# Designing a helical minibinder against a bacterial acylphosphatase

The target was a bacterial acylphosphatase, a small enzyme that hydrolyzes acyl phosphates.

Target sequence: MQIKDNEGGQGGLLKALHIKVAGRVQGVWFRAGTQKAAQDLDLAGWVRNMPDGAVEIHIQGEKTSVDRLLSWCYHGSCGARVDKVDFNETEVDPLLKGFSIRY

Starting binder, 94 residues: SRAERALKRLKKLFKKVEGKIKDLDKAQLYGMSEKLDKTFEAAMKEGDLEAAREVIELTQRFIKRMAASPADGKAEYLQELRYFLEMQREAAAQ

Folding the sequences together gives this model.
């Protein structure tokens, strides 16, 4: 088995990202779109609005799915205008389940 | 409270636009989105679940009116509004 923590048949690598998205991304369903995309990709994590107008995301799961969510962030919801996407790898939190909006 | 004042303003705005949904341009639709989003956020931060449920009901009504009055170029907005409703329900159920 490549990964000892793999739960029954998943052979992919786990990855976690912290992502900050800047632009016109609040009030345009960006958080809801992020949650839906993450749920469709079976990813865990959370998303929240930042006081500076940006959106902050923690996303974790199978590497390819995490990378697809990151790609989605460059476009976002239909009403969004994404100016910048900053991201860095971070640690997987094994206690996180599902994907939630944080307030 | 902030959530209750925002909800009161949101209800007044909804009554004004409810009968002319097809006439709203995208900027006006996203202005409405911002008010729905910010009012729900305020209710959740204050733990005001009654206000949160009222915003959910208004979101449902807005979806119903949009669906009954389809206009070119707004289908994607409507789909994202449905995602927002799902998000609201999940957050309020916690």
């Amino acid at each position: 088995m490549q990964i000892k923590d793999n739960e029954g048949g998943q052979g992919g690598l786990l990855k976690a990202l912290h992502i900050k998205v800047a632009g016109r991304v609040q009030g345009v369903w960006f958080r809801a779109g992020t949650q839906k995309a993450a749920q469709d990709l079976d990813l865990a994590g959370w998303v929240r609005n930042m006081p500076d107008g940006a959106v902050e995301i923690h996303i974790q799961g199978e590497k390819t799915s995490v990378d697809r969510l990151l790609s989605w962030c460059y476009h976002g919801s239909c009403g969004a205008r994404v100016d910048k996407v900053d991201f860095n790898e971070t640690e997987v939190d094994p206690l996180l389940k599902g994907f939630s909006i944080r307030y | 409270s902030r959530a209750e004042r925002a909800l009161k303003r949101l209800k007044k705005l909804f009554k004004k636009v409810e009968g002319k949904i097809k006439d709203l341009d995208k900027a006006q639709l996203y202005g409405m989105s911002e008010k729905l989003d910010k009012t729900f956020e305020a209710a959740m931060k204050e733990g005001d679940l009654e206000a949160a449920r009222e915003v959910i009901e208004l979101t449902q009504r807005f979806i119903k009116r949009m669906a009954a009055s389809p206009a070119d170029g707004k289908a994607e907005y409507l789909q994202e509004l449905r995602y927002f409703l799902e998000m609201q329900r999940e957050a309020a159920a916690q």

The site on the target comprised a loop (Q26, G27, V28, W29), a helix (R31, A32, Q35, K36, Q39), the strand residue N49, another loop (S77, C78, G79) and the terminal Y103. Binding was never measured, and every structure and outcome here came from computational prediction.

The starting binder could not be placed reliably on the target. Each step made substitutions in the parent sequence, meaning the best binder up to that point, and was compared with it.

## 1. Y83N

Y83N, in binder helix 4, ranked better and was carried forward. The binder now adopted a defined position, with N83 just brushing target A32 and K36. So light a contact suggested that shedding the bulky ring mattered more than anything asparagine added.

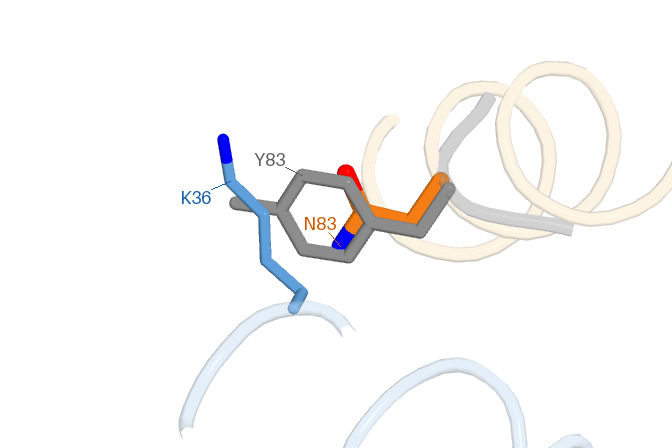
Y83N near target K36, with the old side chain in gray, the new one in orange and target residues in blue. Dashes in these pictures mark polar contacts in a single prediction; a bond that most other predictions lack is treated as absent in the text.

## 2. K45A

K45A, in helix 2, was computed to be unfavorable and was dropped. The lysine had rested against target Y103, whereas the alanine variant had no dependable placement. Lysine's long aliphatic stem can cover an aromatic ring that a methyl group may not reach.

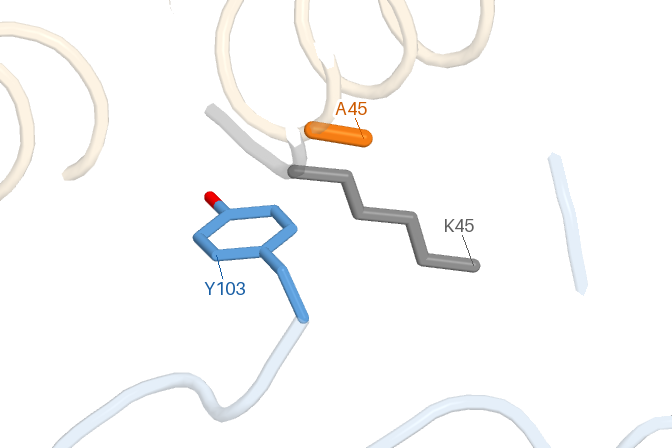
K45A beside target Y103.

## 3. E34Q and F84W

Combining E34Q in helix 2 with F84W in helix 4 ranked worse. In the parent sequence, E34 lay against target G27 and F84 against target W29 and A32; the variant's docking became uncertain. Either the lost charge or the larger ring could have been responsible, and neither was kept.

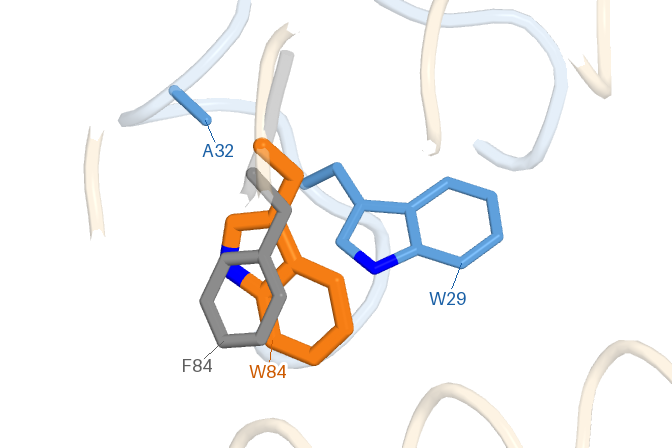
F84W with target W29 and A32.

## 4. E41D and E76K

With E41D in helix 2 and E76K in helix 4, predicted binding was greatly improved, and both entered the parent sequence. D41 retained the glutamate's salt bridge to target R31 and its packing on target Y103, while K76 touched target C78 as E76 had. These unchanged contacts did not explain the gain. A shorter acid may have held the arginine with less flexibility, but its contribution could not be separated from the charge reversal.

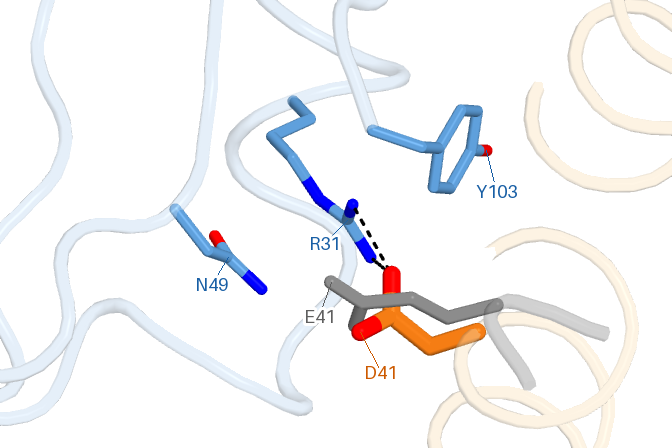
E41D with target R31, N49 and Y103.

## 5. D41E and N83Y

Restoring two starting residues, through D41E and N83Y, ranked far worse and was rejected. E41 kept the contacts with target R31 and Y103 and even added a hydrogen bond to target N49. Y83 packed on target K36, as N83 had, but binder Y77 lost contact with target W29. The longer side chains may have shifted the binder. Since K76 was still present, it evidently could not sustain the earlier gains alone.

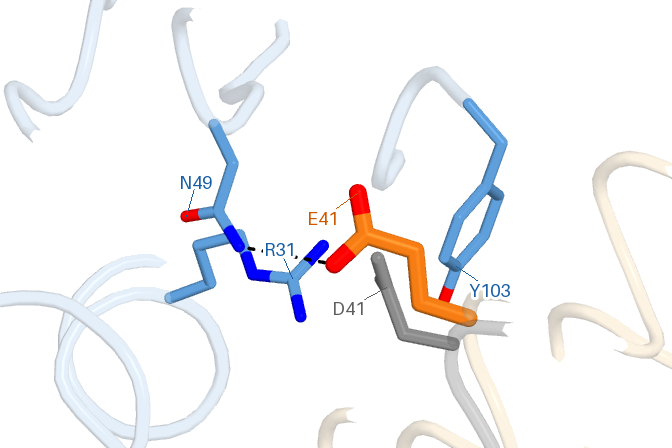
D41E with target R31, N49 and Y103.

## 6. F84L and E90K

F84L and E90K, both in helix 4, were together expected to hurt substantially and were discarded. Leucine still met target W29 but no longer reached target A32. E90 had hydrogen-bonded to target Q35 and Q39, which lysine only grazed. Both the reduced nonpolar coverage and the loss of a hydrogen-bond acceptor were plausible causes.

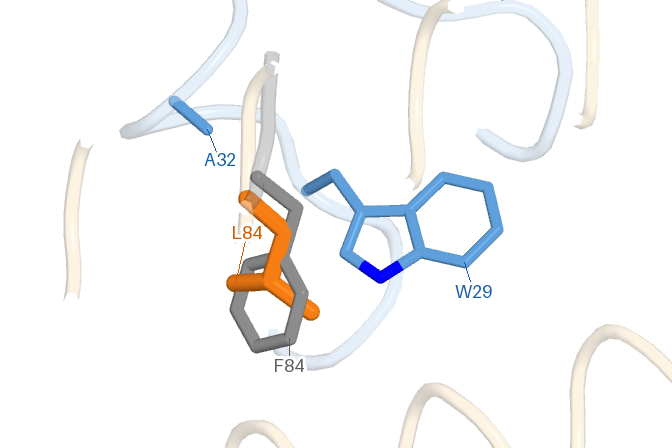
F84L with target W29 and A32.

## 7. D37F

D37F, in helix 2, sharply reduced predicted binding and was not kept. The aspartate had sat against target G27, hydrogen-bonded to its backbone and formed a salt bridge with target R31. With phenylalanine, no reliable binding arrangement emerged. The loop and arginine offered a polar environment that suited a small carboxylate, and an aromatic ring could supply neither polar interaction.

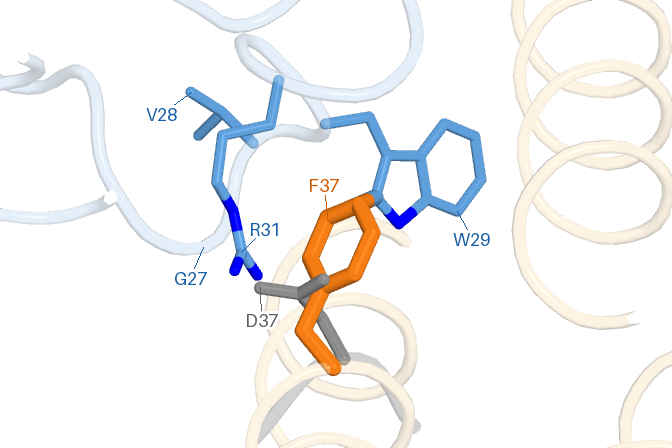
D37F with target G27, V28, W29 and R31.

## 8. Y30F

Y30F, in helix 2, was computed to be favorable and joined the parent sequence. Tyrosine had packed on target G79, while phenylalanine covered both C78 and G79. Removing the hydroxyl probably let the ring settle more closely against this loop without burying a polar group.

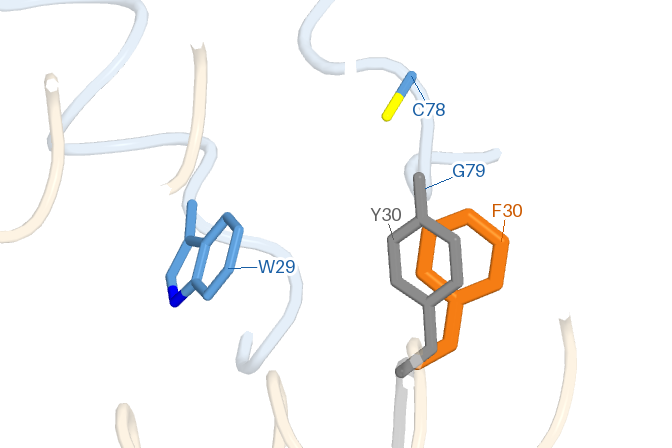
Y30F with target W29, C78 and G79.

## 9. E80F

The helix 4 substitution E80F ranked worse and was set aside. Phenylalanine preserved the packing on target W29, S77 and C78 but lacked the glutamate's hydrogen bond to the C78 backbone.

Other contacts rearranged. Binder F30 and S33 made new contacts with target W29, and binder F40 with target Y103. Binder F30 and K76 left target C78, and binder D37 stopped packing on target W29. The additions apparently did not repay the weakened hold on the C78 loop.

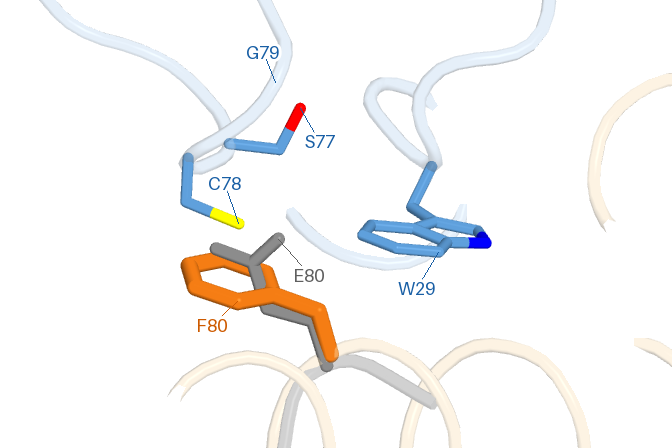
E80F with target W29, S77, C78 and G79.

## 10. K45F and A91F

K45F in helix 2 and A91F in helix 4 were jointly computed to be strongly unfavorable, so the parent sequence stood. Both original residues had been at the edge of target Y103, yet neither phenylalanine made a consistent target contact. Binder Y77 gained packing on target C78. Placing rings near a tyrosine did not produce aromatic packing, though the reason for so large a penalty was unclear.

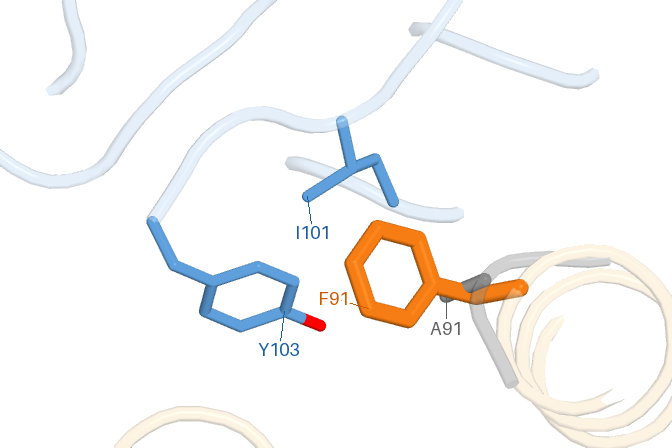
A91F near target I101 and Y103.

## 11. K15E and S33G

K15E in helix 1, paired with S33G in helix 2, improved predicted binding, and both were retained. Position 15 stayed clear of the target with either residue. S33 had packed on target W29, whereas glycine only skimmed target G27 and W29, and binder M87 gained contact with target R31. Glycine usually costs helix stability, but here it may have made room for the loop. An indirect effect of the charge reversal was also possible.

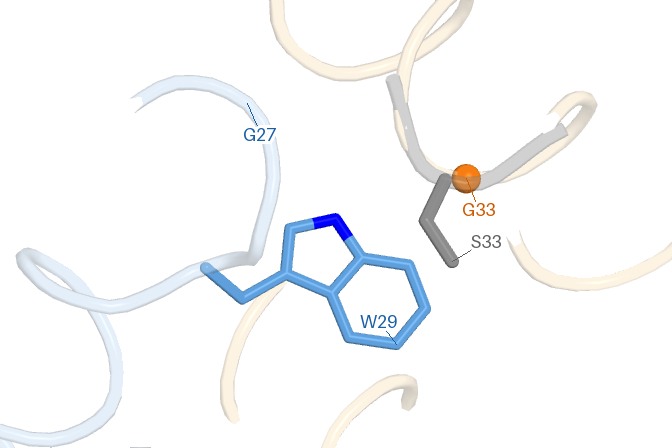
S33G with target G27 and W29.

## 12. D37P

D37P ranked far worse and was rejected. Proline made only glancing contact with target G27, W29 and R31, giving up the aspartate's backbone hydrogen bond and salt bridge. Binder F30 also lost target C78. Proline may have distorted helix 2, but the missing carboxylate was the feature it shared with the phenylalanine variant.

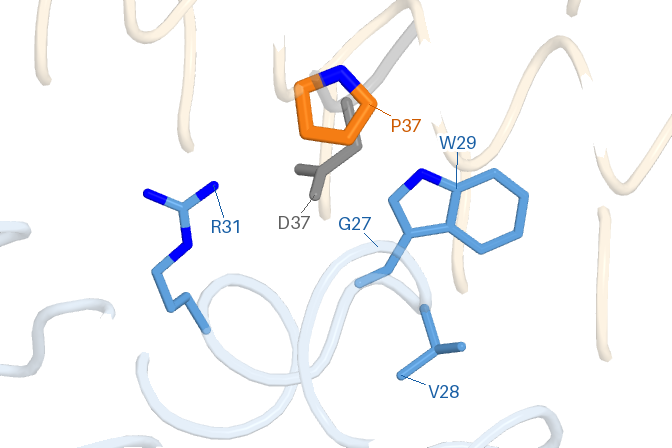
D37P with target G27, V28, W29 and R31.

## 13. Q60K

Q60K, in helix 3, left predicted binding essentially unchanged and was not adopted. Neither residue made a persistent target contact, consistent with a position that tolerated an added charge away from the interface.

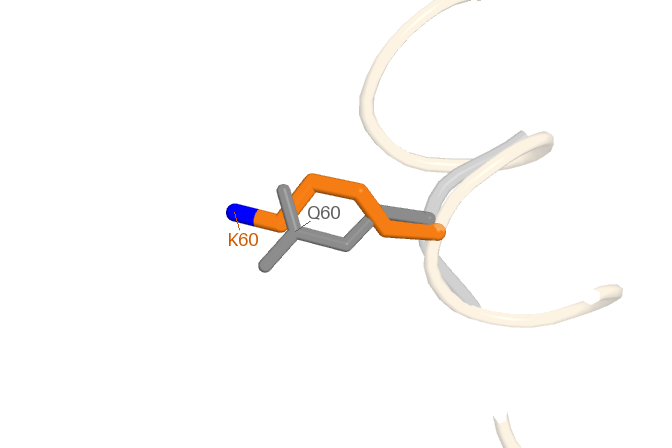
Q60K, with no target residue close enough to be drawn.

## 14. E34S and M44S

Predicted binding was much reduced by E34S with M44S, both in helix 2, and the pair was dropped. S34 hydrogen-bonded to the backbone of target G27, which E34 had scarcely touched. S44 still met target Y103, though serine offers far less nonpolar surface than methionine.

In helix 4, binder M87 lost target R31 and Q35, and binder A91 lost target Y103, while binder Y77 gained target C78. This suggested that the far end of that helix had loosened.

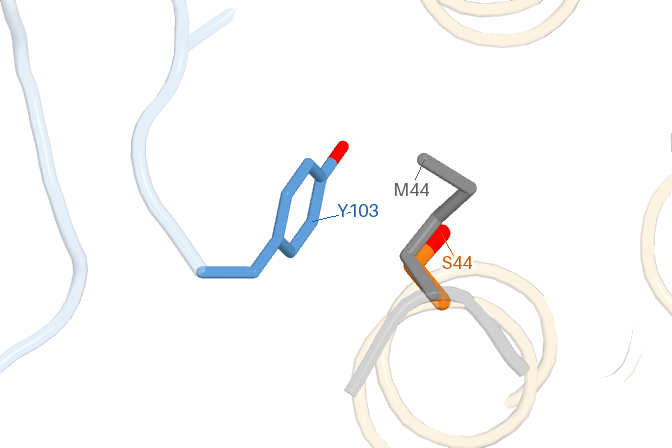
M44S beside target Y103.

## 15. F84Y

F84Y ranked about level with the parent sequence, which kept its phenylalanine. Tyrosine packed on the same target residues, W29 and A32. The shared ring seemed to do the work, with the hydroxyl tolerated but adding no evident benefit.

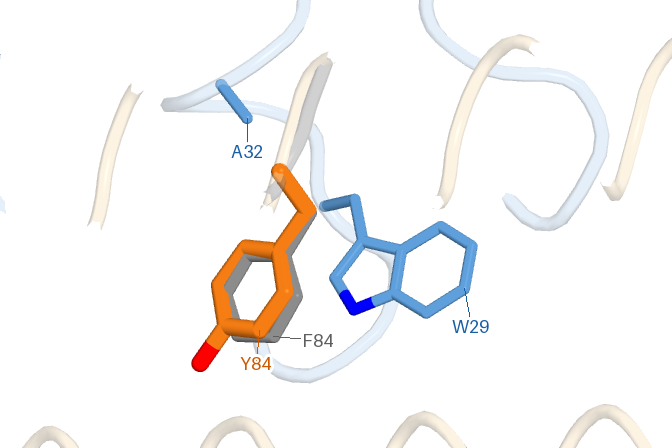
F84Y with target W29 and A32.

## 16. T59V

T59V, in helix 3, was expected to help and was carried forward. Threonine had made no stable target contact, and valine only just reached target W29. Binder L36 now packed on that tryptophan, and binder D37 extended its hydrogen bonding to the backbone of target V28 and W29. Packing was lost between binder D41 and target Y103, binder E80 and target W29, and binder M87 and target R31.

Replacing a hydroxyl with a methyl group may have improved the binder's core beside the tryptophan, seating the target loop better against D37.

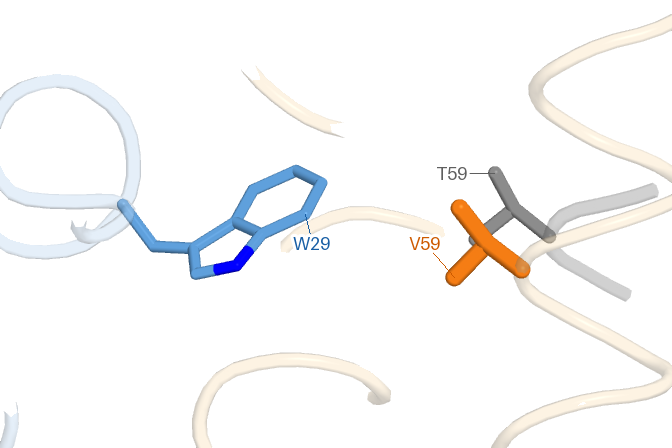
T59V near target W29.

## 17. E34S

On its own, E34S was computed to be roughly neutral and was not retained. Serine exchanged the glutamate's packing on target G27 for a hydrogen bond to that residue's backbone. This pointed to M44S as the likely source of the loss in step 14, although the parent sequence had since acquired V59.

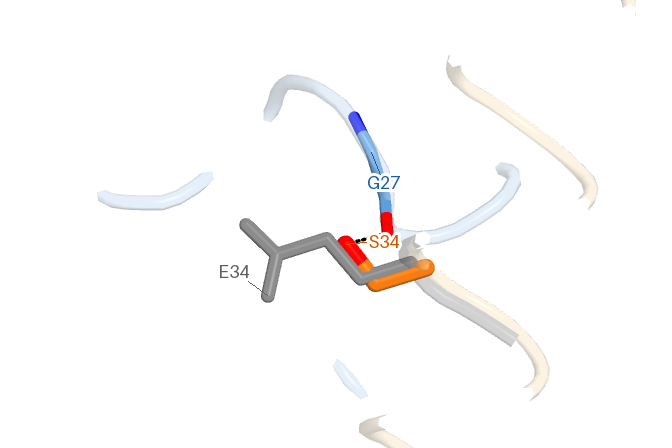
E34S beside target G27.

## 18. M87F

M87F, in helix 4, made little difference to predicted binding, and methionine stayed. Its flexible chain had spanned target A32, Q35, K36 and Q39, while phenylalanine contacted only Q35 and Q39. The broad ring may have compensated for its narrower spread of contacts.

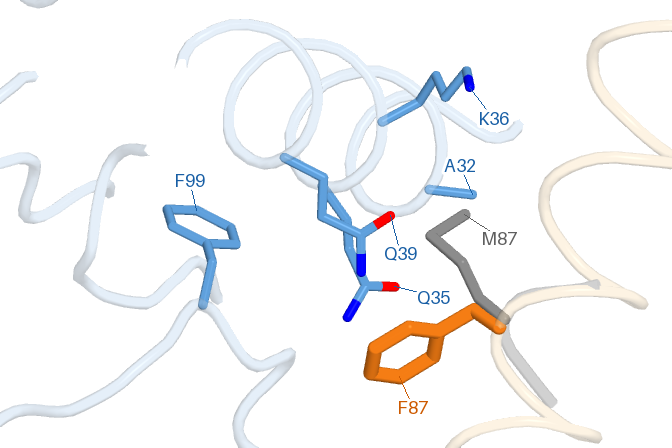
M87F with target A32, Q35, K36, Q39 and F99.

## 19. D37A and M44V

D37A with M44V ranked much worse and was discarded. Alanine still packed on target G27 and W29 but lost the hydrogen bonds to the loop backbone and the salt bridge to target R31. Valine remained against target Y103. Binder K38, K45 and F84 lost their contacts with target G27, Y103 and A32, respectively. The result matched the other replacements of D37, although shortening M44 could also have contributed.

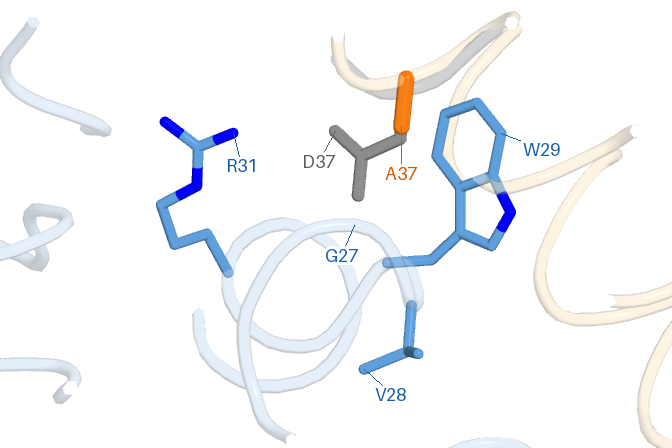
D37A with target G27, V28, W29 and R31.

## The final design and what the target wants

The best design came from step 16 and carried K15E, Y30F, S33G, E41D, T59V, E76K and Y83N. It ranked far better than the start, with a confidently predicted interface built on helices 2 and 4.

Final binder sequence: SRAERALKRLKKLFEKVEGKIKDLDKAQLFGMGEKLDKTFDAAMKEGDLEAAREVIELVQRFIKRMAASPADGKAKYLQELRNFLEMQREAAAQ

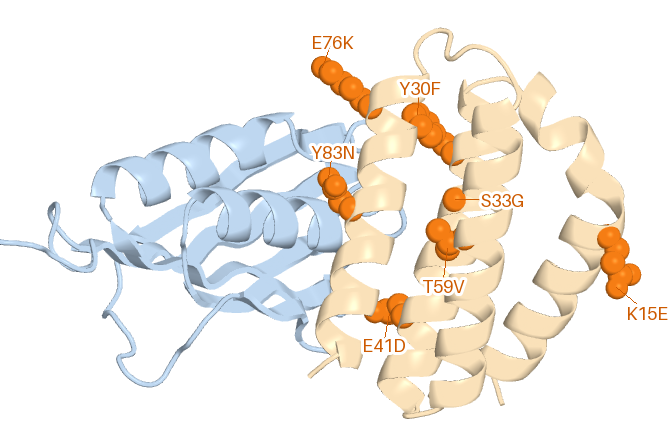
The whole final complex, with the target in pale blue, the binder in pale orange and side chains that differ from the start as orange spheres.

The predictions most clearly favored aspartate at binder position 37, hydrogen-bonding to the backbone of target G27, V28 and W29 while pairing with target R31. A second acid at binder position 41 also engaged R31, with aspartate favored, though only in paired substitutions. At the other loop, they favored binder E80 for its hydrogen bond to the target C78 backbone, and F30 over tyrosine against target C78 and G79.

Target W29 was best served by nonpolar surroundings: binder L36, Y77, L81 and a phenylalanine or tyrosine at position 84, with V59 nearby. Along the target helix, the predictions favored a compact N83 and accepted methionine or phenylalanine at binder position 87. Against target Y103, they favored keeping the long chains of binder M44 and K45.

The changes to avoid, by these predictions, were removing the carboxylates at binder positions 37 and 80, shortening the side chains facing target Y103, and adding phenylalanines together at binder positions 45 and 91.